A nanobody against a DUF3768 protein, mutation by mutation

The binder covers a patch of strands and neighboring loops on a DUF3768 domain-containing protein from Alphaproteobacteria. The strands present aromatic and aliphatic side chains among a few polar ones, and the loops add acidic residues, a histidine and a tyrosine. All structures and binding effects here are inferred by computation, and none has been observed experimentally.

The target sequence is: MSPRLTIAELNDNFRKAFAPGTVVATRGVMALPEKVRERIVRKVRSFDDFTPDNDPHGEHDFGMIRDPDAGNIFWKIDYYDLDCEMGSPDPSDAAVTRRVLTIMLASEY

The starting binder, a nanobody of 120 residues, is: QGQLVESGGGLVQPGGSLRLSCADAGDISRSFALAWYRQAPGKERELVARIFQNGYKDYADFVKGRFTISRDNAKSTLYLQMNSLKPEDTAMYYCARKELGIFGELYTYWGQGTRVTVSA

Computed backbone of the complex, before any changes:
Amino acid sequence: MSPRLTIAELNDNFRKAFAPGTVVATRGVMALPEKVRERIVRKVRSFDDFTPDNDPHGEHDFGMIRDPDAGNIFWKIDYYDLDCEMGSPDPSDAAVTRRVLTIMLASEY
Amino acid sequence: QGQLVESGGGLVQPGGSLRLSCADAGDISRSFALAWYRQAPGKERELVARIFQNGYKDYADFVKGRFTISRDNAKSTLYLQMNSLKPEDTAMYYCARKELGIFGELYTYWGQGTRVTVSA
Repeated sequence: MSPRLTIAELNDNFRKAFAPGTVVATRGVMALPEKVRERIVRKVRSFDDFTPDNDPHGEHDFGMIRDPDAGNIFWKIDYYDLDCEMGSPDPSDAAVTRRVLTIMLASEY
Repeated sequence: QGQLVESGGGLVQPGGSLRLSCADAGDISRSFALAWYRQAPGKERELVARIFQNGYKDYADFVKGRFTISRDNAKSTLYLQMNSLKPEDTAMYYCARKELGIFGELYTYWGQGTRVTVSA
């Protein structure tokens, strides 16, 4: 077996470190008080509540956290090619993939 | 524009049930969210129900437990089970697929709609 990381491991590493890749916070998240945003970021970085039902592909690419002040928060990782023009040709290969993590309020969608 | 095709609408008496379907040729299991909207004559389009990629579901207040959104990823199909239908549920029902852009902007792709009429 190759020592190459799985998609889930690549996503977990990116989510925990906010690198390598781009992190985007939506307008609603950016409007929150700084301390609330910091708490949300900590919850996203530490998220581990993946189940077969909520993560059927096992990629660890989507989750929901709850915040007492901001309500339900979604985070999602998407895989693009290096030019961010289309989807990644191989999300399991970090060398050809740009990962984007988006953090957003459920109420915005 | 992806091809979202709704079906299952029709004429039903108050208290009746209908099941709407929305088929998509693409892989809906990876969409940020899938939703049903409705638009009655002279009114704005409004959210009915949505289901997020992780299975979390959200309903408009007027649904009050009467409707259930679900999806079948293997069939690439979104469903809306509508029970205890009322005349005020009469509307065009649209399915929608919601995707995020690289900067977190929302793109929504709409179906053509299926008509639901609830009358005696």

Residues are numbered sequentially along each chain, with no antibody numbering scheme. All three binding loops, CDR1, CDR2 and CDR3, meet the target. Each round mutates the working design, meaning the best binder so far, and is judged against it.

In CDR2, Phe52 rests on the target's Phe62 and Phe74, and the binder's Asn54 touches the target's Asn54 and Phe62. Should we expect F52W+N54H to boost binding? No, expect a decline. The variant has no reliable placement on the target. The larger side chains may crowd this patch, but neither can be blamed alone.

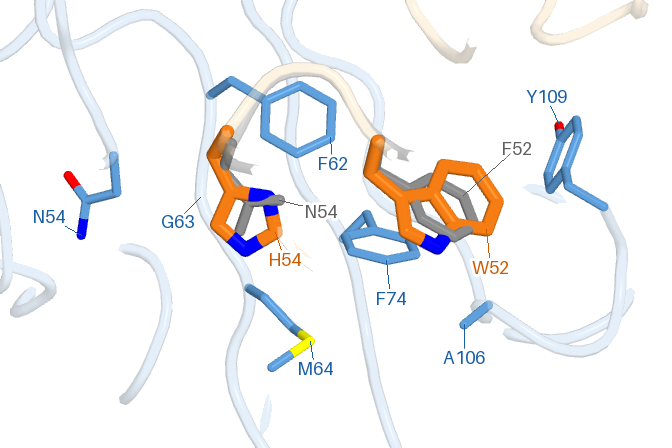
F52W+N54H near target Asn54, Phe62 and Phe74, with old side chains gray, new ones orange and target residues blue. Throughout, dashed lines are the polar contacts of just the one model drawn; the text follows the consensus of the predictions, so the two can differ.

Tyr56 in CDR2 lies against target Met64 and Phe74 and hydrogen-bonds to Asn72. Leu100 in CDR3 sits among target Lys76, Thr102, Met104 and Tyr109. What would you anticipate from Y56K+L100F? A large decline in predicted binding, with no trustworthy arrangement of the complex. Lysine may suit the oily patch poorly, or phenylalanine may overfill the leucine's space.

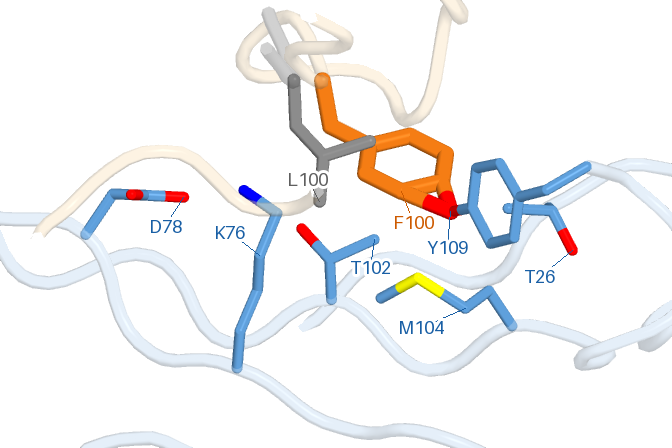
L100F with target Lys76, Thr102, Met104 and Tyr109.

Ser29 in CDR1 touches target His57 and hydrogen-bonds to it. Could S29L give the binder a tighter hold? No, the predicted hold is looser, and the binder's position becomes uncertain. Leucine has no hydroxyl and takes more room, either of which could matter beside the histidine.

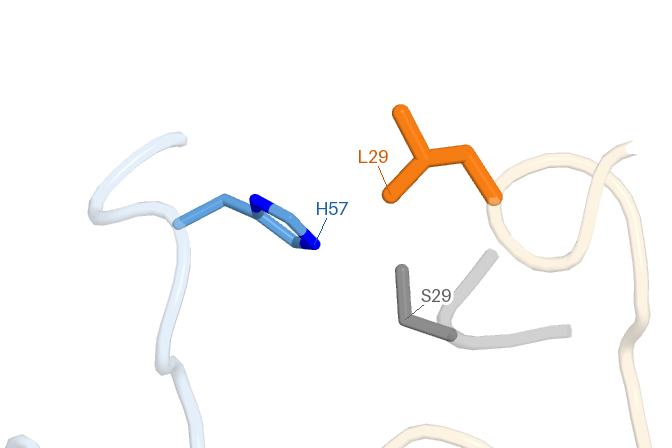
S29L beside target His57, with the variant overlaid on the earlier pose.

Ile102 in CDR3 contacts target Tyr80, Cys84 and Val100. Should we expect I102L to boost binding? Yes, a boost is predicted, and I102L enters the working design. Leu102 touches target Tyr80 and Cys84 and gains no partner, so the contacts do not explain the improvement. Branching farther from the backbone may simply fit more comfortably.

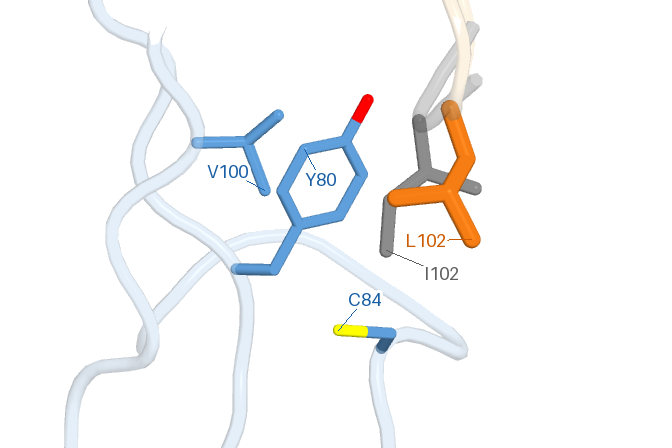
I102L with target Tyr80, Cys84 and Val100.

Arg30 in CDR1 lies against target His57, hydrogen-bonds to it and forms a salt bridge with Glu59. If you tried R30N, what would you anticipate? A decline in predicted binding. The binder sits differently, with Asn30 against target Arg27. A short, neutral amide cannot replace the salt bridge, which probably helps orient the loop.

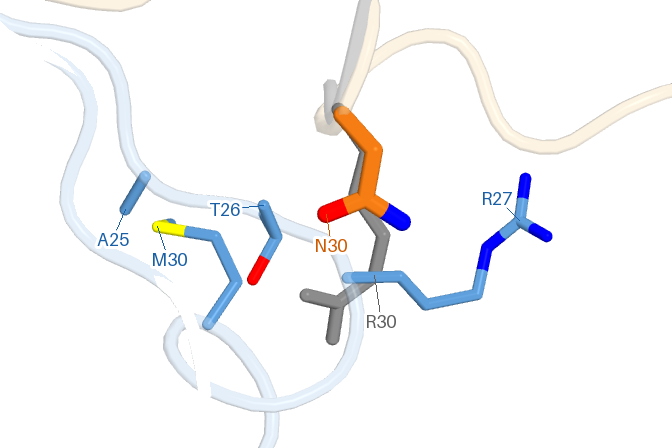
R30N near target Thr26, Arg27 and Met30, with the earlier binder overlaid on the variant's pose.

Phe32 in CDR1 nestles among target Phe62, Phe74, Lys76, Met104 and Tyr109. Could F32H tighten the hold? No, the modelled hold loosens. Of those partners, His32 keeps only Lys76, suggesting that a smaller, more polar ring is a poor match for this largely hydrophobic cluster.

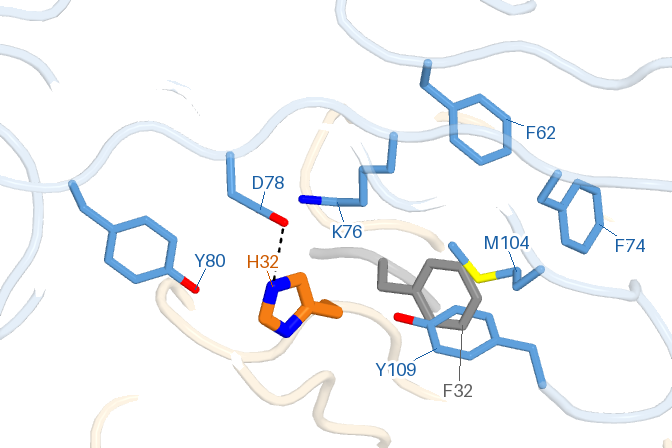
F32H among target Phe62, Phe74, Lys76, Met104 and Tyr109.

The binder's Phe52 still meets target Phe62 and Phe74, and its Asn54 meets target Asn54 and Phe62. Should we expect a boost from F52V+N54T? No, expect a steep decline. No dependable binding geometry emerges. Valine may be too short to reach the target's rings, although the threonine could also contribute.

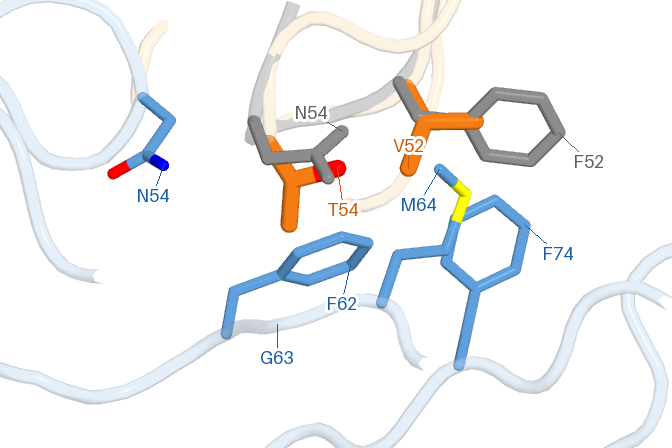
F52V+N54T near target Asn54, Phe62 and Phe74, with the variant overlaid on the earlier pose.

Phe103 in CDR3 only grazes target Val24. What outcome would you anticipate for F103Y? Essentially no change in predicted binding, so the working design keeps phenylalanine. Tyrosine makes the same glancing contact, and its hydroxyl seems to add nothing useful.

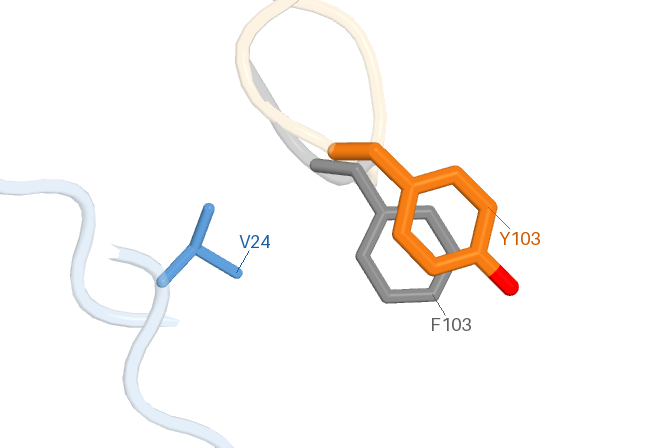
F103Y beside target Val24.

Binder Arg30 engages target His57 and Glu59, while binder Phe52 leans on target Phe62 and Phe74. Could R30H+F52R give a tighter hold? No, a looser one is predicted, without a well-defined complex. The pair probably gives up a salt bridge while bringing charge onto an aromatic patch, and the two costs cannot be separated here.

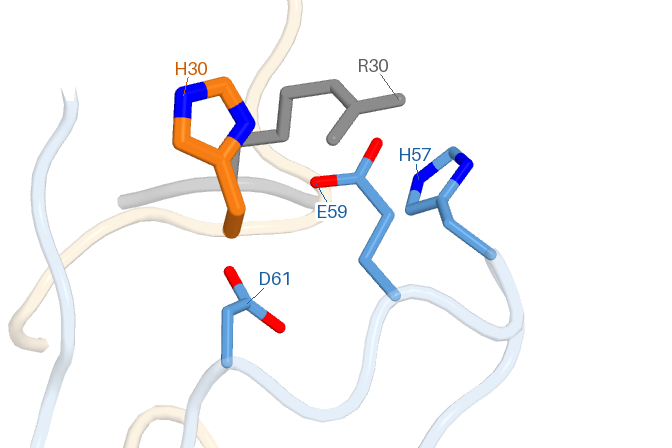
R30H near target His57, Glu59 and Asp61, with the variant overlaid on the earlier pose.

In CDR2, Arg50 hydrogen-bonds to the backbone of target Tyr109, and Gln53 hydrogen-bonds to target Asp61 while touching Phe62. Should we expect R50H+Q53R to boost binding? Yes, a large boost is predicted, and both mutations join the working design. Arg53 forms a salt bridge with target Asp61 and stays against Phe62, whereas His50 hardly reaches Tyr109. Elsewhere, binder Ser29, Phe32 and Leu102 lose their packing against target His57, Lys76 and Cys84, respectively. The new charge pair plausibly outweighs these losses, though neither mutation is tested alone.

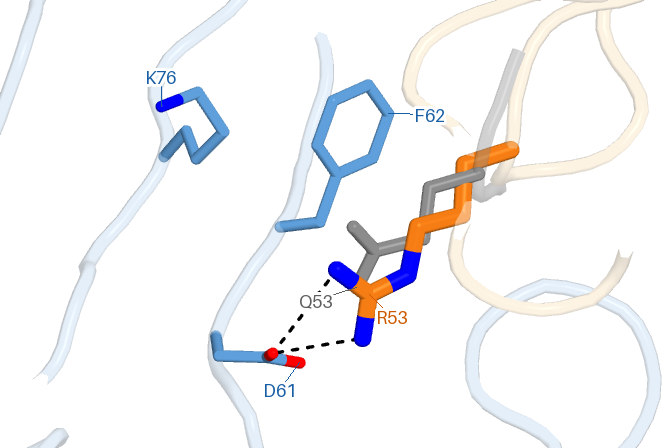
Q53R with target Asp61, Phe62 and Lys76.

Binder His50 now just brushes target Tyr109, and binder Tyr56 touches target Met64 and hydrogen-bonds to Asn72. If you tried H50R+Y56T, what would you anticipate? A large decline in computed binding, with the binder's placement in doubt. Since earlier working designs accommodate Arg50, losing the ring at position 56 is the likelier cause, but arginine could behave differently now that Arg53 is present.

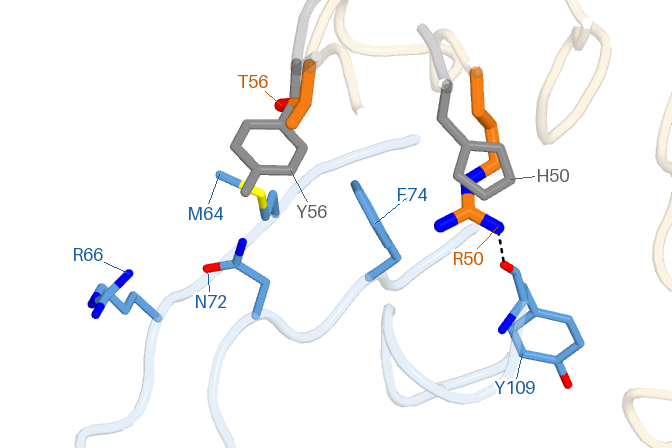
H50R+Y56T with target Met64, Asn72, Phe74 and Tyr109.

Binder Ser29 hydrogen-bonds to target His57, and binder Leu102 now rests on target Tyr80 and Val100. Could S29G+L102D tighten the hold? No, the predicted hold is far looser. Gly29 makes no lasting contact, and Asp102 trades the hydrophobic packing for a hydrogen bond to target Tyr80. Target His57 gains a hydrogen bond from binder Asp27 but loses the one from Arg30. The new bonds apparently cannot make up for the lost contacts, and a carboxylate is costly to strip of water.

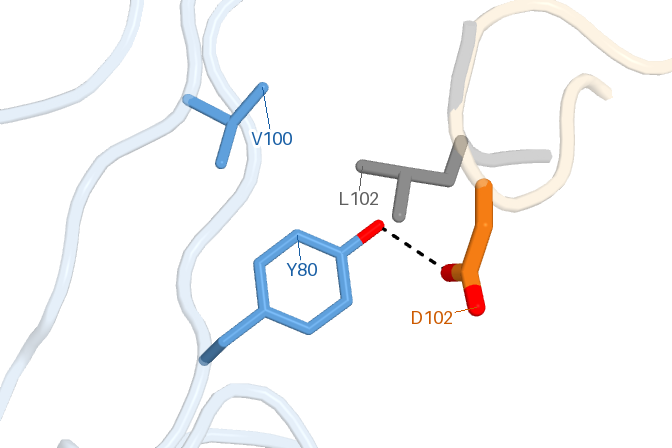
L102D with target Tyr80 and Val100.

In the current working design, Phe52 lies against target Phe74. Should we expect F52L to boost binding? No, expect a sharp decline. The complex can no longer be modelled reliably. Because leucine is also hydrophobic, this single mutation suggests that the site needs the size and flat shape of a phenyl ring.

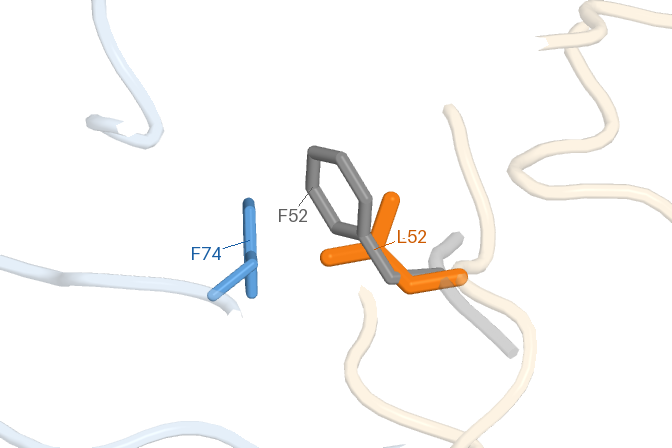
F52L beside target Phe74.

Binder Arg53 pairs with the charge of target Asp61 and leans on Phe62. What would you anticipate from R53L? A large drop in predicted binding, leaving no convincing placement. Leucine could offer a nonpolar surface to the ring but has nothing for the aspartate, which points to the importance of the polar contact.

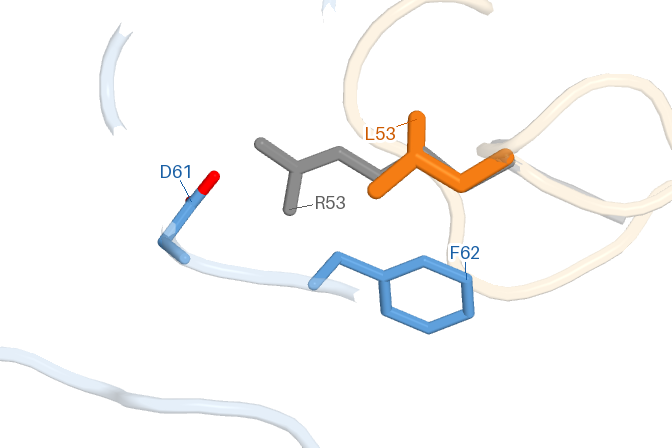
R53L near target Asp61 and Phe62, with the variant overlaid on the earlier pose.

While binder Arg53 engages target Asp61 and Phe62, Lys98 in CDR3 only skims target Tyr109. Could R53V+K98W give a tighter hold? No, a much looser hold is predicted. The binder shifts to another orientation, with Val53 on target Cys84 and Trp98 on target Met30. Losing the salt bridge is again a plausible cause, although the bulky tryptophan may share responsibility.

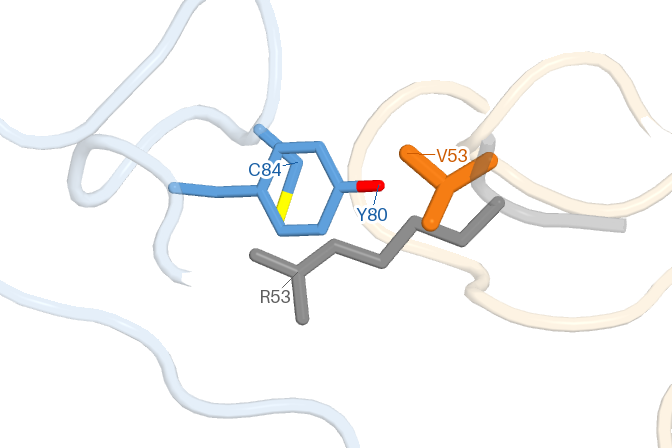
R53V near target Tyr80 and Cys84, with the earlier binder overlaid on the variant's pose.

Binder Tyr56 contacts target Met64 and hydrogen-bonds to Asn72, and Leu106 in CDR3 lies on target Tyr109. Should we expect Y56F+L106P to boost binding? Yes, a boost is predicted, and both mutations are kept. Phe56 stays on target Met64 without the hydrogen bond, and Pro106 stays on target Tyr109. The hydroxyl appears dispensable and proline may stiffen CDR3, but the contacts do not show which mutation brings the gain.

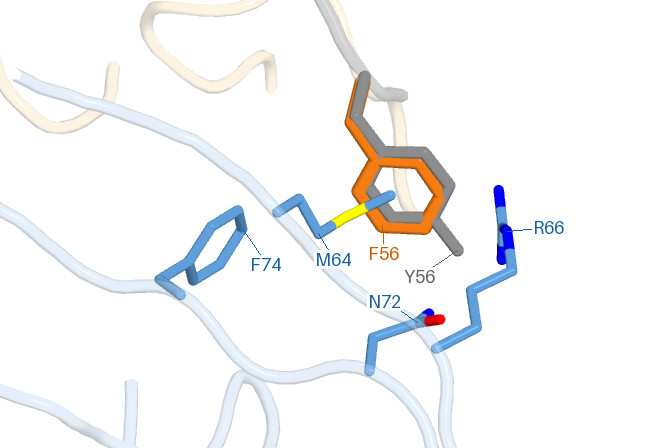
Y56F with target Met64, Arg66, Asn72 and Phe74.

The best design overall carries R50H+Q53R+Y56F+I102L+L106P. Its interface is modelled with confidence, and its predicted binding is far better than that of the starting design.

Its sequence is: QGQLVESGGGLVQPGGSLRLSCADAGDISRSFALAWYRQAPGKERELVAHIFRNGFKDYADFVKGRFTISRDNAKSTLYLQMNSLKPEDTAMYYCARKELGLFGEPYTYWGQGTRVTVSA

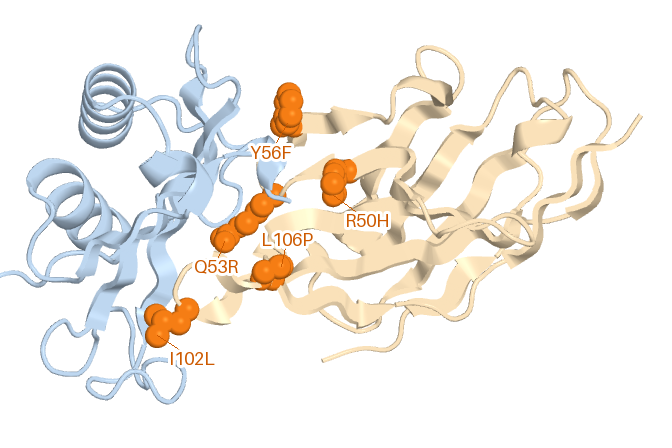
The whole final complex, with the target pale blue, the binder pale orange and the side chains that differ from the start as orange spheres.

Against this target, the predictions favor a hydrophobic center built on phenyl rings. Binder Phe32 covers target Phe62, Phe74, Met104 and Tyr109, binder Phe52 meets target Phe74, and an aromatic ring at binder position 56 rests on target Met64. CDR3 extends this surface with nonpolar side chains: Leu100 on target Met104 and Tyr109, Leu102 on target Tyr80 and Val100, and Pro106 on target Tyr109, which also hydrogen-bonds to the backbone of binder Gly104. Binder position 103, beside target Val24, accepts either phenylalanine or tyrosine.

Along the target's acidic loop, the predictions favor long, positive side chains, with binder Arg30 pairing with Glu59 and binder Arg53 with Asp61, even though target Lys76 puts a like charge nearby. They also favor the small, polar Ser29 as a partner for target His57.

The changes to avoid, by these predictions, are neutral replacements for either arginine, a polar ring at binder position 32, and leucine at 29 or 52. Other replacements for Phe52, loss of the ring at 56, extra bulk at 100 and a negative charge at 102 also look unfavorable, although that evidence comes only from paired mutations.